Designing a minibinder for a DMP19 domain protein

The target is a DNA mimic protein DMP19 C-terminal domain-containing protein from an unclassified Bacillus.

Target sequence: MKNKAKRNDAPNRDEIWNTVLATLTITEDLEDNPTLRESSILFYYYAELESGGHEAWLNWLSEDIAQAGIDNYLNELTDILKKIGADSYAEILYTYGKDMWELHLALENSGKGEKRFYEIIHKADAAYYKLDGNLQLLIEDYFVENYSQLVGEN

Starting binder: MSASEERKERVLKRIREAIVGGEYEEALRSFMKRVASIADSSEVAKEFLKALRNLERALRFTRDRRSVLSILEDFAGKYGDDFEEVEELLEEA

Structure prediction before any mutation:
């Protein structure tokens, strides 16, 4: 009697999540893969919000924001958030995003506006935390739905 | 072992030594702070710091231990030369 060999299975949601994160770590040229670019923008926003809030996001993404321009970057991020069903998160950025960026630059360039900057940061962060973690599930759904485009396998 | 595999293992060993201990997140943050101290004066260090932040995000949110090792191996393969260059810059500072 022959032993039954195990078969290759499709990856589960956790495996997909981990593979996309690994891919993002080593991929330099996102312009050639728009879906992977969108995934990086989503994941980096989520990851920074879960660590240091909008201040961390501005600090770590500042070169990307400056290169695209604040209006272009916010339009791309909010369009992606709405596409995945994260409309309430997009509203935070509609409300506070441009002011946060302009005050960040004022602090960086002249040291001015610190009090107003942290007032706006704290309001945006409070709005984020009131939504209570739904963003991760929406990003995971997006990764699952687009997995073959993101990592090109199966 | 191939030359590529040997290089990956050497770089991975150095990353562990530079980060120190078994607590990857704390060790990585400490290393990133050192790299940040020279980022204003070195474009190589600035770009490598961004790569380190990407690594930290992936390690923090990955959902299993085996993925941690795979992520570290991929990073070492991709950024090993940059890591060696940045270490030399840190020794000079």
């Amino acid at each position: 009697m022959k032993n039954k060999a195990k078969r290759n299975d499709a990856p589960n949601r956790d495996e997909i999540w981990n593979t996309v994160l690994a891919t993002l770590t080593i991929t330099e040229d996102l312009e050639d893969n728009p879906t992977l670019r969108e995934s990086s923008i989503l994941f980096y926003y989520y990851a920074e919000l879960e660590s240091g809030g909008h201040e961390a996001w501005l600090n770590w993404l500042s070169e990307d924001i400056a290169q695209a321009g604040i209006d272009n970057y916010l339009n791309e991020l909010t369009d992606i958030l709405k596409k995945i069903g994260a409309d309430s998160y997009a509203e935070i950025l509609y409300t506070y995003g441009k002011d946060m960026w302009e005050l960040h630059l004022a602090l960086e360039n002249s040291g001015k506006g610190e009090k107003r900057f942290y007032e706006i940061i704290h309001k945006a962060d409070a709005a984020y935390y009131k939504l209570d973690g739904n963003l991760q599930l929406l990003i995971e759904d997006y990764f699952v739905e687009n997995y073959s485009q993101l990592v090109g396998e199966n | 072992m191939s030359a590529s595999e040997e290089r990956k293992e050497r770089v991975l060993k150095r990353i562990r030594e530079a980060i120190v201990g078994g607590e990857y997140e704390e060790a990585l943050r400490s290393f990133m702070k050192r790299v940040a101290s020279i980022a204003d004066s070195s474009e190589v260090a600035k770009e490598f710091l961004k790569a380190l932040r990407n690594l930290e995000r992936a390690l923090r949110f990955t959902r299993d231990r085996r993925s941690v090792l795979s992520i570290l191996e991929d990073f070492a393969g991709k950024y090993g030369d940059d890591f060696e260059e940045v270490e030399e810059l840190l020794e000079e500072a």

All structures here are computed, and every change in binding reflects how a prediction rates the interface rather than a measurement.

1. Q: How do the binder substitutions Lys50→Ala in helix 3 and Ser67→Glu in helix 4 compare with the reference, meaning the best design so far? A: The mutant scores level with it, so the starting design stays. Ala50 gives up a salt bridge to target Glu63, and Glu67 only grazes target Asn18, where serine made a hydrogen bond. Neither interaction appears essential.

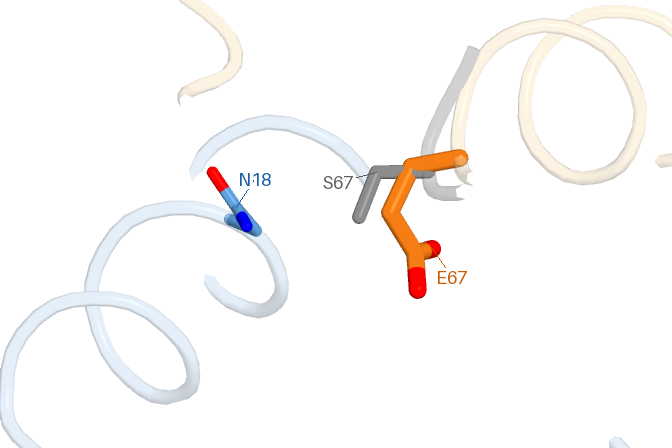
Binder Ser67→Glu beside target Asn18, with the old side chain gray, the new one orange and target residues blue. In every panel, a dashed line is a polar contact in that particular model; only those that persist from model to model count as bonds in the text.

2. Q: What follows from Lys50→Asn with Tyr79→Gln in helix 4? A: The modelled interaction gets weaker. Asn50 trades the salt bridge to target Glu63 for a hydrogen bond, while Gln79 loses tyrosine's light contact with target Thr25, Ile26 and Glu28. Since alanine was tolerated at 50, losing the aromatic ring is the likelier cost.

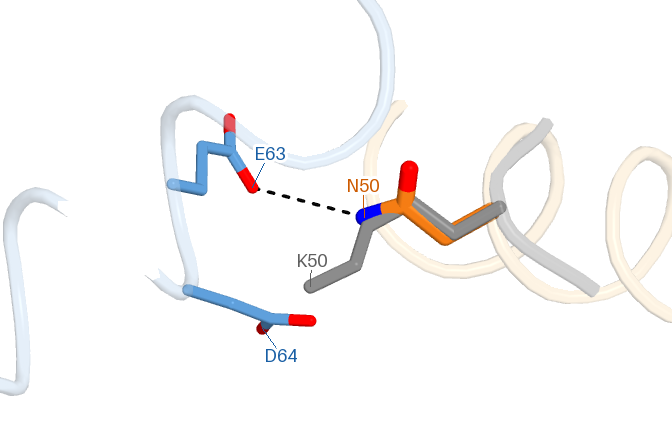
Binder Lys50→Asn near target Glu63 and Asp64.

3. Q: What about Lys46→Ala in helix 3 and Glu87→Ala in helix 4? A: Predicted affinity is essentially unchanged, and the reference stays. Position 87 has no lasting target contact with either residue. Ala46 drops the binder's other salt bridge to target Glu63, so this pairing also seems dispensable.

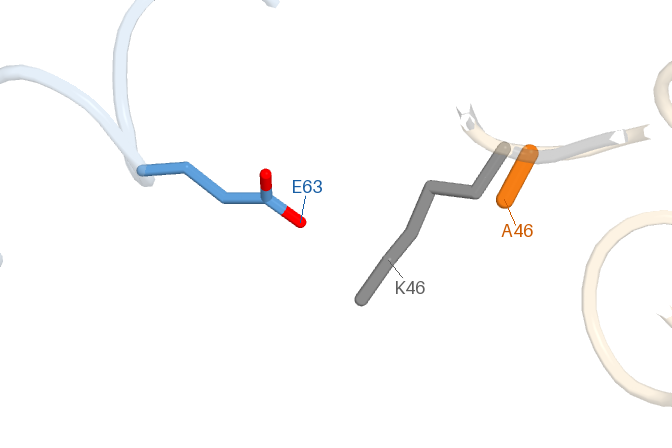
Binder Lys46→Ala near target Glu63.

4. Q: How does Arg63→Ile, in the loop between helices 3 and 4, fare with Ile71→Tyr in helix 4? A: The pair is expected to reduce affinity. Ile63 still rests against target Asp14 and Trp17 but cannot form arginine's salt bridges to Asp14 and Glu140. Tyr71 stays against target Ala22 and adds a hydrogen bond to the Asn18 backbone. Removing a positive charge from an acidic site plausibly contributes.

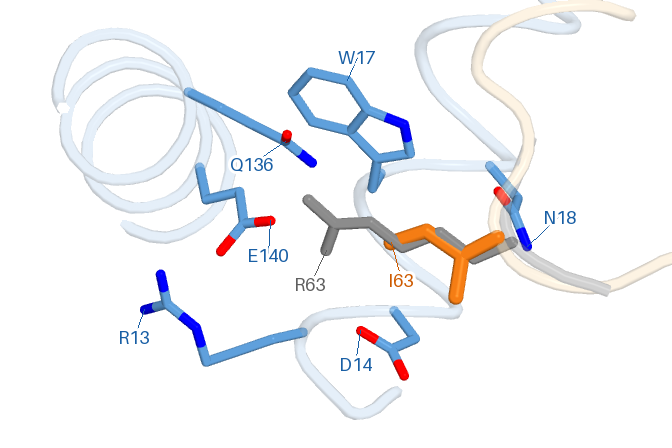
Binder Arg63→Ile among target Asp14, Trp17, Asn18 and Glu140.

5. Q: What happens with Arg53→Ala in helix 3 and Arg63→Pro? A: This mutant scores far below the reference. Ala53 still meets target Trp60 but loses the salt bridge to Glu48. Pro63 loses all of arginine's hold except a faint touch on target Asn18, and binder Thr62 loses its hydrogen bond to that residue. Proline has no backbone NH and restricts the chain, so it may disturb the loop.

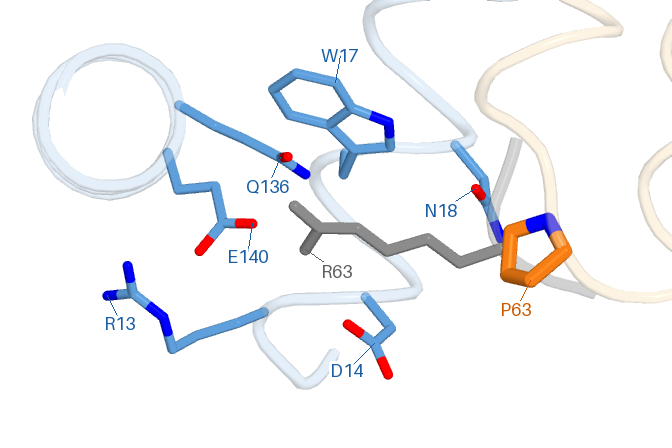
Binder Arg63→Pro with target Asp14, Trp17, Asn18 and Glu140.

6. Q: What do Lys46→Leu and, in helix 4, Phe75→Glu do? A: They are expected to reduce affinity. Leu46 loses the bridge to target Glu63, which mutant 3 managed without. Suspicion therefore falls on Glu75, which replaces a hydrophobic ring skimming target Thr25 and Ile26 with a charge that finds no target partner. Helix 3 also loses packing against target Leu21, Thr25 and Phe43.

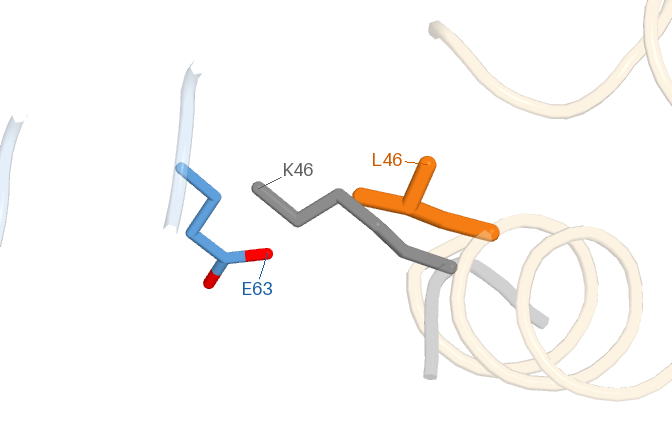
Binder Lys46→Leu near target Glu63.

7. Q: And Arg63→Ala together with Lys78→Glu in helix 4? A: The modelled interaction weakens. Ala63 keeps its backbone hydrogen bond to target Asn18 but loses the Trp17 contact and the bridges to Asp14 and Glu140. Glu78 still lies against target Ile26, but places a negative charge near Glu28, lysine's former partner. Both substitutions make the charges less complementary, so either could be responsible.

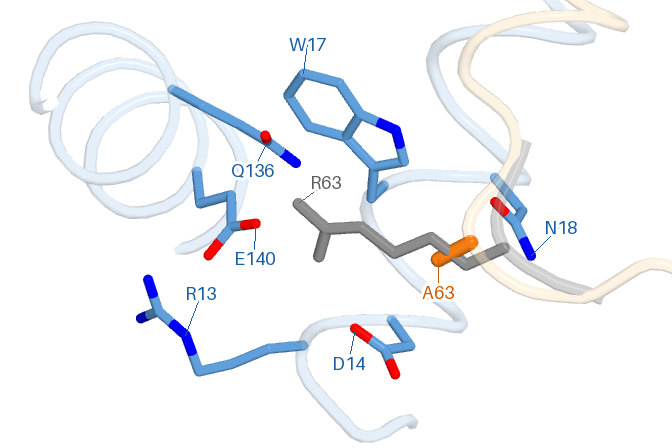
Binder Arg63→Ala facing target Asp14, Trp17, Asn18 and Glu140.

8. Q: What is the effect of Asp64→Thr in the loop and Tyr79→Phe? A: They are expected to enhance affinity, and both pass into the new reference. Thr64 hydrogen-bonds to target Asn18, which aspartate only brushed, although binder Ser67 loses its own bond there. Phe79 keeps tyrosine's light contact with target Thr25, Ile26 and Glu28. Shedding a negative charge near an acidic surface may help, but the two contributions cannot be separated.

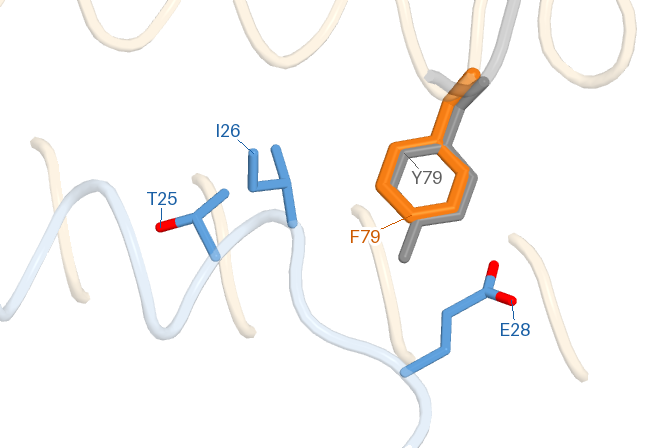
Binder Tyr79→Phe beside target Thr25, Ile26 and Glu28.

9. Q: How do the helix 3 substitutions Arg57→Tyr and Ala58→Glu perform? A: The modelled interaction gets much weaker. Tyr57 lies against target Phe43, Tyr44 and Ala47, but offers Glu48 a hydrogen bond in place of a salt bridge, and binder Arg53 loses its bridge there too. Glu58 presses against target Leu21 and Ala22 and hydrogen-bonds to Thr25. Leaving Glu48 without a countercharge, or pushing an acid against hydrophobic residues, may outweigh the added contacts.

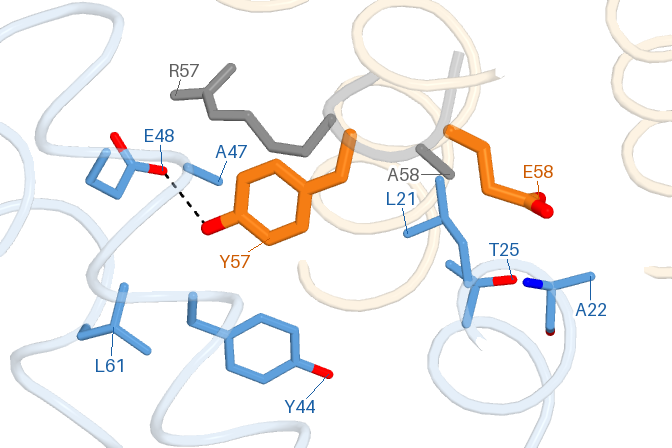
Binder Arg57→Tyr and Ala58→Glu with target Leu21, Ala22, Thr25, Tyr44, Ala47 and Glu48.

10. Q: What comes of Thr64→Ser with Asp74→Lys in helix 4? A: The mutant scores about the same as the reference and is not adopted. Ser64 loses the hydrogen bond to target Asn18, while Lys74 settles against Ala22, which aspartate hardly reached. Either the effects cancel or neither matters much.

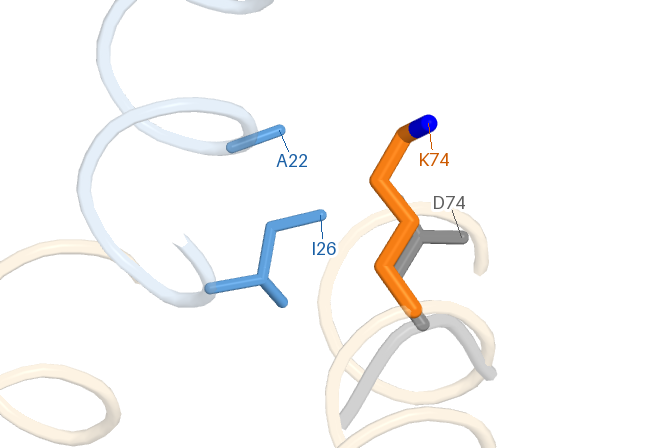
Binder Asp74→Lys near target Ala22 and Ile26.

11. Q: What if Asp74→Asn is paired with Phe79→Lys? A: Affinity is predicted to fall. Asn74 gains contact with target Ile26 and Lys79 forms a salt bridge to Glu28, but binder Leu55 and Lys78 lose their packing on target Thr25 and Glu28, respectively. As mutant 2 suggested, a ring at 79 may be worth more than a polar side chain.

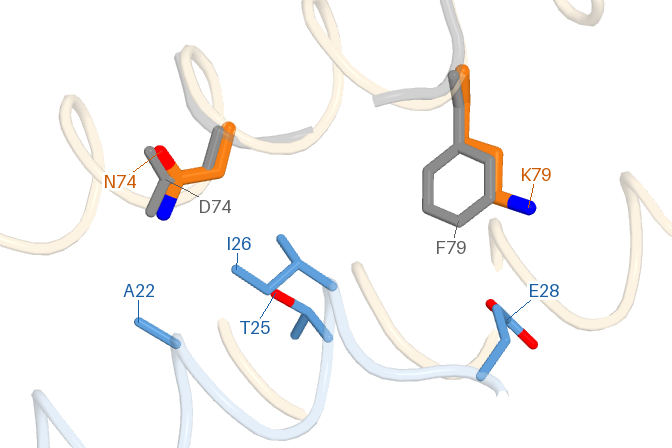
Binder Phe79→Lys and Asp74→Asn along target Ala22, Thr25, Ile26 and Glu28.

12. Q: Where do Thr64→Asn and Phe79→Tyr leave the design? A: It scores below the reference. Asn64 loses the hydrogen bond to target Asn18, and the restored tyrosine gains one to Glu28. Serine at 64 lost the same bond with no net penalty, which hints that phenylalanine is preferred at 79, though the contacts do not show why.

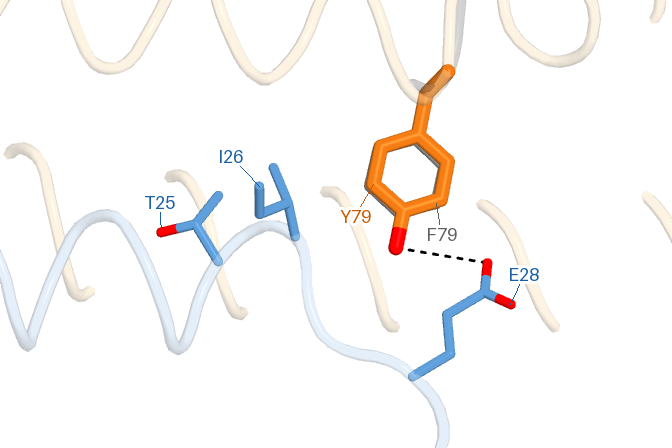
Binder Phe79→Tyr beside target Thr25, Ile26 and Glu28.

13. Q: What do Leu55→Phe and Arg57→Pro do in helix 3? A: They are expected to reduce affinity sharply. Phe55 meets target Thr25 just as leucine did. Pro57 touches target Phe43 and Tyr44 but loses Ala47 and the salt bridge to Glu48. Proline also tends to break helices, and distortion could explain why binder Leu49 leaves target Trp60.

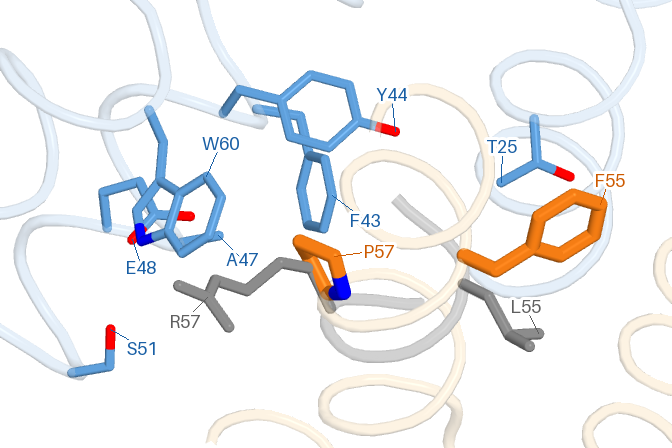
Binder Arg57→Pro and Leu55→Phe with target Thr25, Phe43, Tyr44, Ala47 and Glu48.

14. Q: How does helix 3 respond to Leu49→Phe and Asn54→Tyr? A: The mutant falls far below the reference. Each ring keeps its predecessor's target partner, Trp60 for position 49 and Tyr44 for 54. However, binder Leu55 loses target Thr25, and binder Arg57 shifts from target Phe43 to Tyr44. The extra bulk may keep the helix from seating properly.

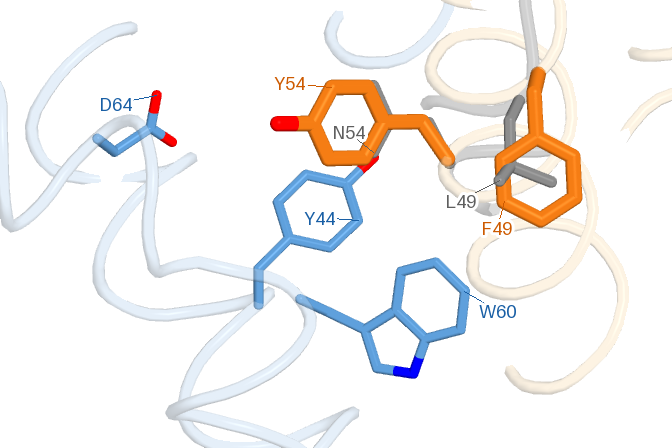
Binder Asn54→Tyr and Leu49→Phe near target Tyr44 and Trp60.

15. Q: What results from Ala51→Lys and Ala58→Ser, both in helix 3? A: The modelled interaction gets stronger, and this mutant becomes the reference. Where alanine only grazed the target, Ser58 hydrogen-bonds to Thr25 and the Leu21 backbone. Lys51 newly comes just within reach of target Glu28, and binder Ile71 gains contact with Thr25. A small hydroxyl seems to suit a spot where glutamate may have been too large or too charged, though Lys51 could share the credit.

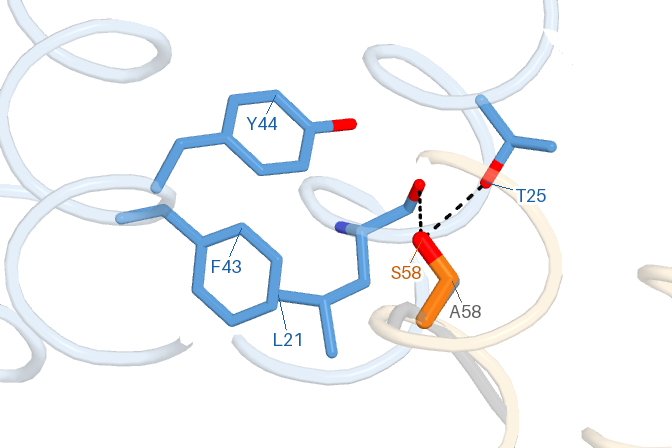
Binder Ala58→Ser beside target Leu21 and Thr25.

16. Q: What about Lys50→Arg with Asn54→Lys? A: No clear change in affinity is predicted, so the reference stands. Arg50 touches target Glu63 without the salt bridge, and Lys54 keeps asparagine's contact with target Tyr44. Binder Lys51 gains a bridge to target Glu28 while binder Arg57 loses its bridge to Glu48, a trade that may balance out.

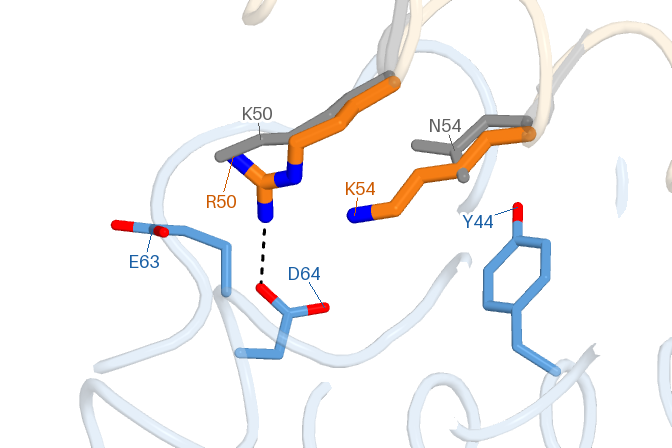
Binder Asn54→Lys and Lys50→Arg near target Tyr44, Glu63 and Asp64.

17. Q: What happens when Leu49→Phe accompanies Leu55→Gly? A: The mutant scores far below the reference. The leucines had rested on target Trp60 and Thr25, respectively, but the prediction now finds no reliable binding arrangement, so new contacts cannot be read. Glycine removes a side chain and destabilizes helices, and Phe49 also featured in the steep decline of mutant 14. Either could contribute.

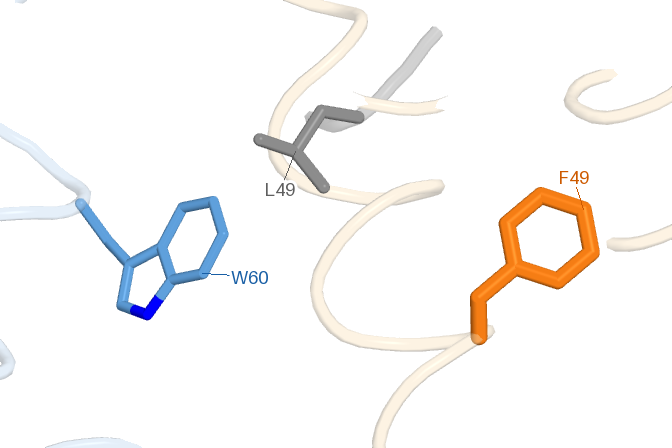
Binder Leu49→Phe near target Trp60, with the mutant overlaid on the reference's pose.

18. Q: How do Arg63→Lys and Phe79→Leu compare with the reference? A: They are expected to reduce affinity greatly. Lys63 retains arginine's contacts, including the bridges to target Asp14 and Glu140. Leu79 loses the packing that phenylalanine now makes against target Ile26 and Glu28, and binder Ile71 and Lys78 lose contacts nearby. This points toward the missing ring, although arginine's broad, flat tip may matter in ways the contacts do not reveal.

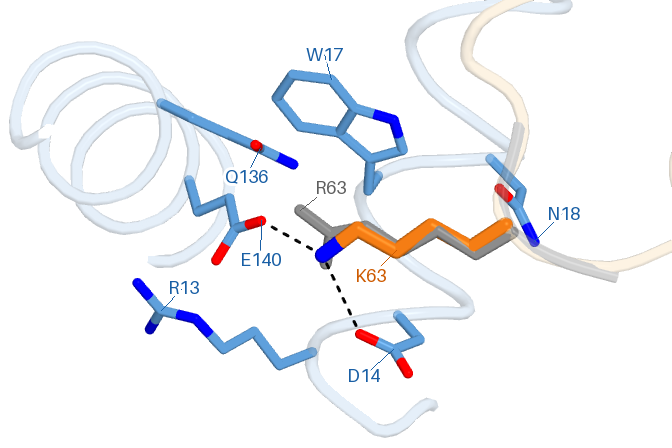
Binder Arg63→Lys among target Asp14, Trp17, Asn18 and Glu140.

The best design overall is mutant 15, which carries Ala51→Lys, Ala58→Ser, Asp64→Thr and Tyr79→Phe. It scores above the starting binder, and its interface is predicted with confidence.

Final binder: MSASEERKERVLKRIREAIVGGEYEEALRSFMKRVASIADSSEVAKEFLKKLRNLERSLRFTRTRRSVLSILEDFAGKFGDDFEEVEELLEEA

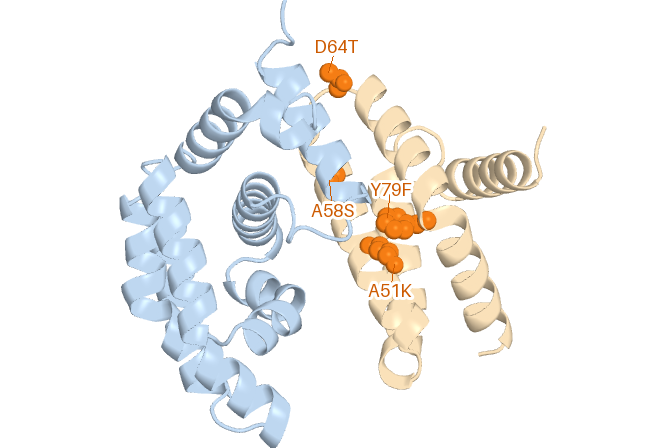
The final complex, with the target pale blue, the binder pale orange and side chains that differ from the start as orange spheres.

What does this target want from a binder? The predictions favor positive charge facing its acidic residues, combined with closely fitted packing, though paired substitutions make each position's role an inference. Binder Arg63 bridges target Asp14 and Glu140, and every mutant replacing it scores lower, even with lysine. Binder Arg53 and Arg57 pair with target Glu48, and binder Lys78 with target Glu28. The lysines at 46 and 50, facing target Glu63, appear individually expendable.

For packing, the predictions favor leucine at binder positions 49 and 55, against target Trp60 and Thr25, and phenylalanine at 79, against Ile26 and Glu28. Binder Phe61, never varied, sits among target Phe43, Tyr46, Ala47 and Glu50. Small hydroxyl side chains suit position 58, beside target Leu21 and Thr25, and position 64, beside Asn18.

The predictions argue against proline at binder positions 57 and 63, glycine at 55, aromatic rings at 49, 54, 55 and 57, glutamate at 58, 75 and 78, and giving up the ring at 79.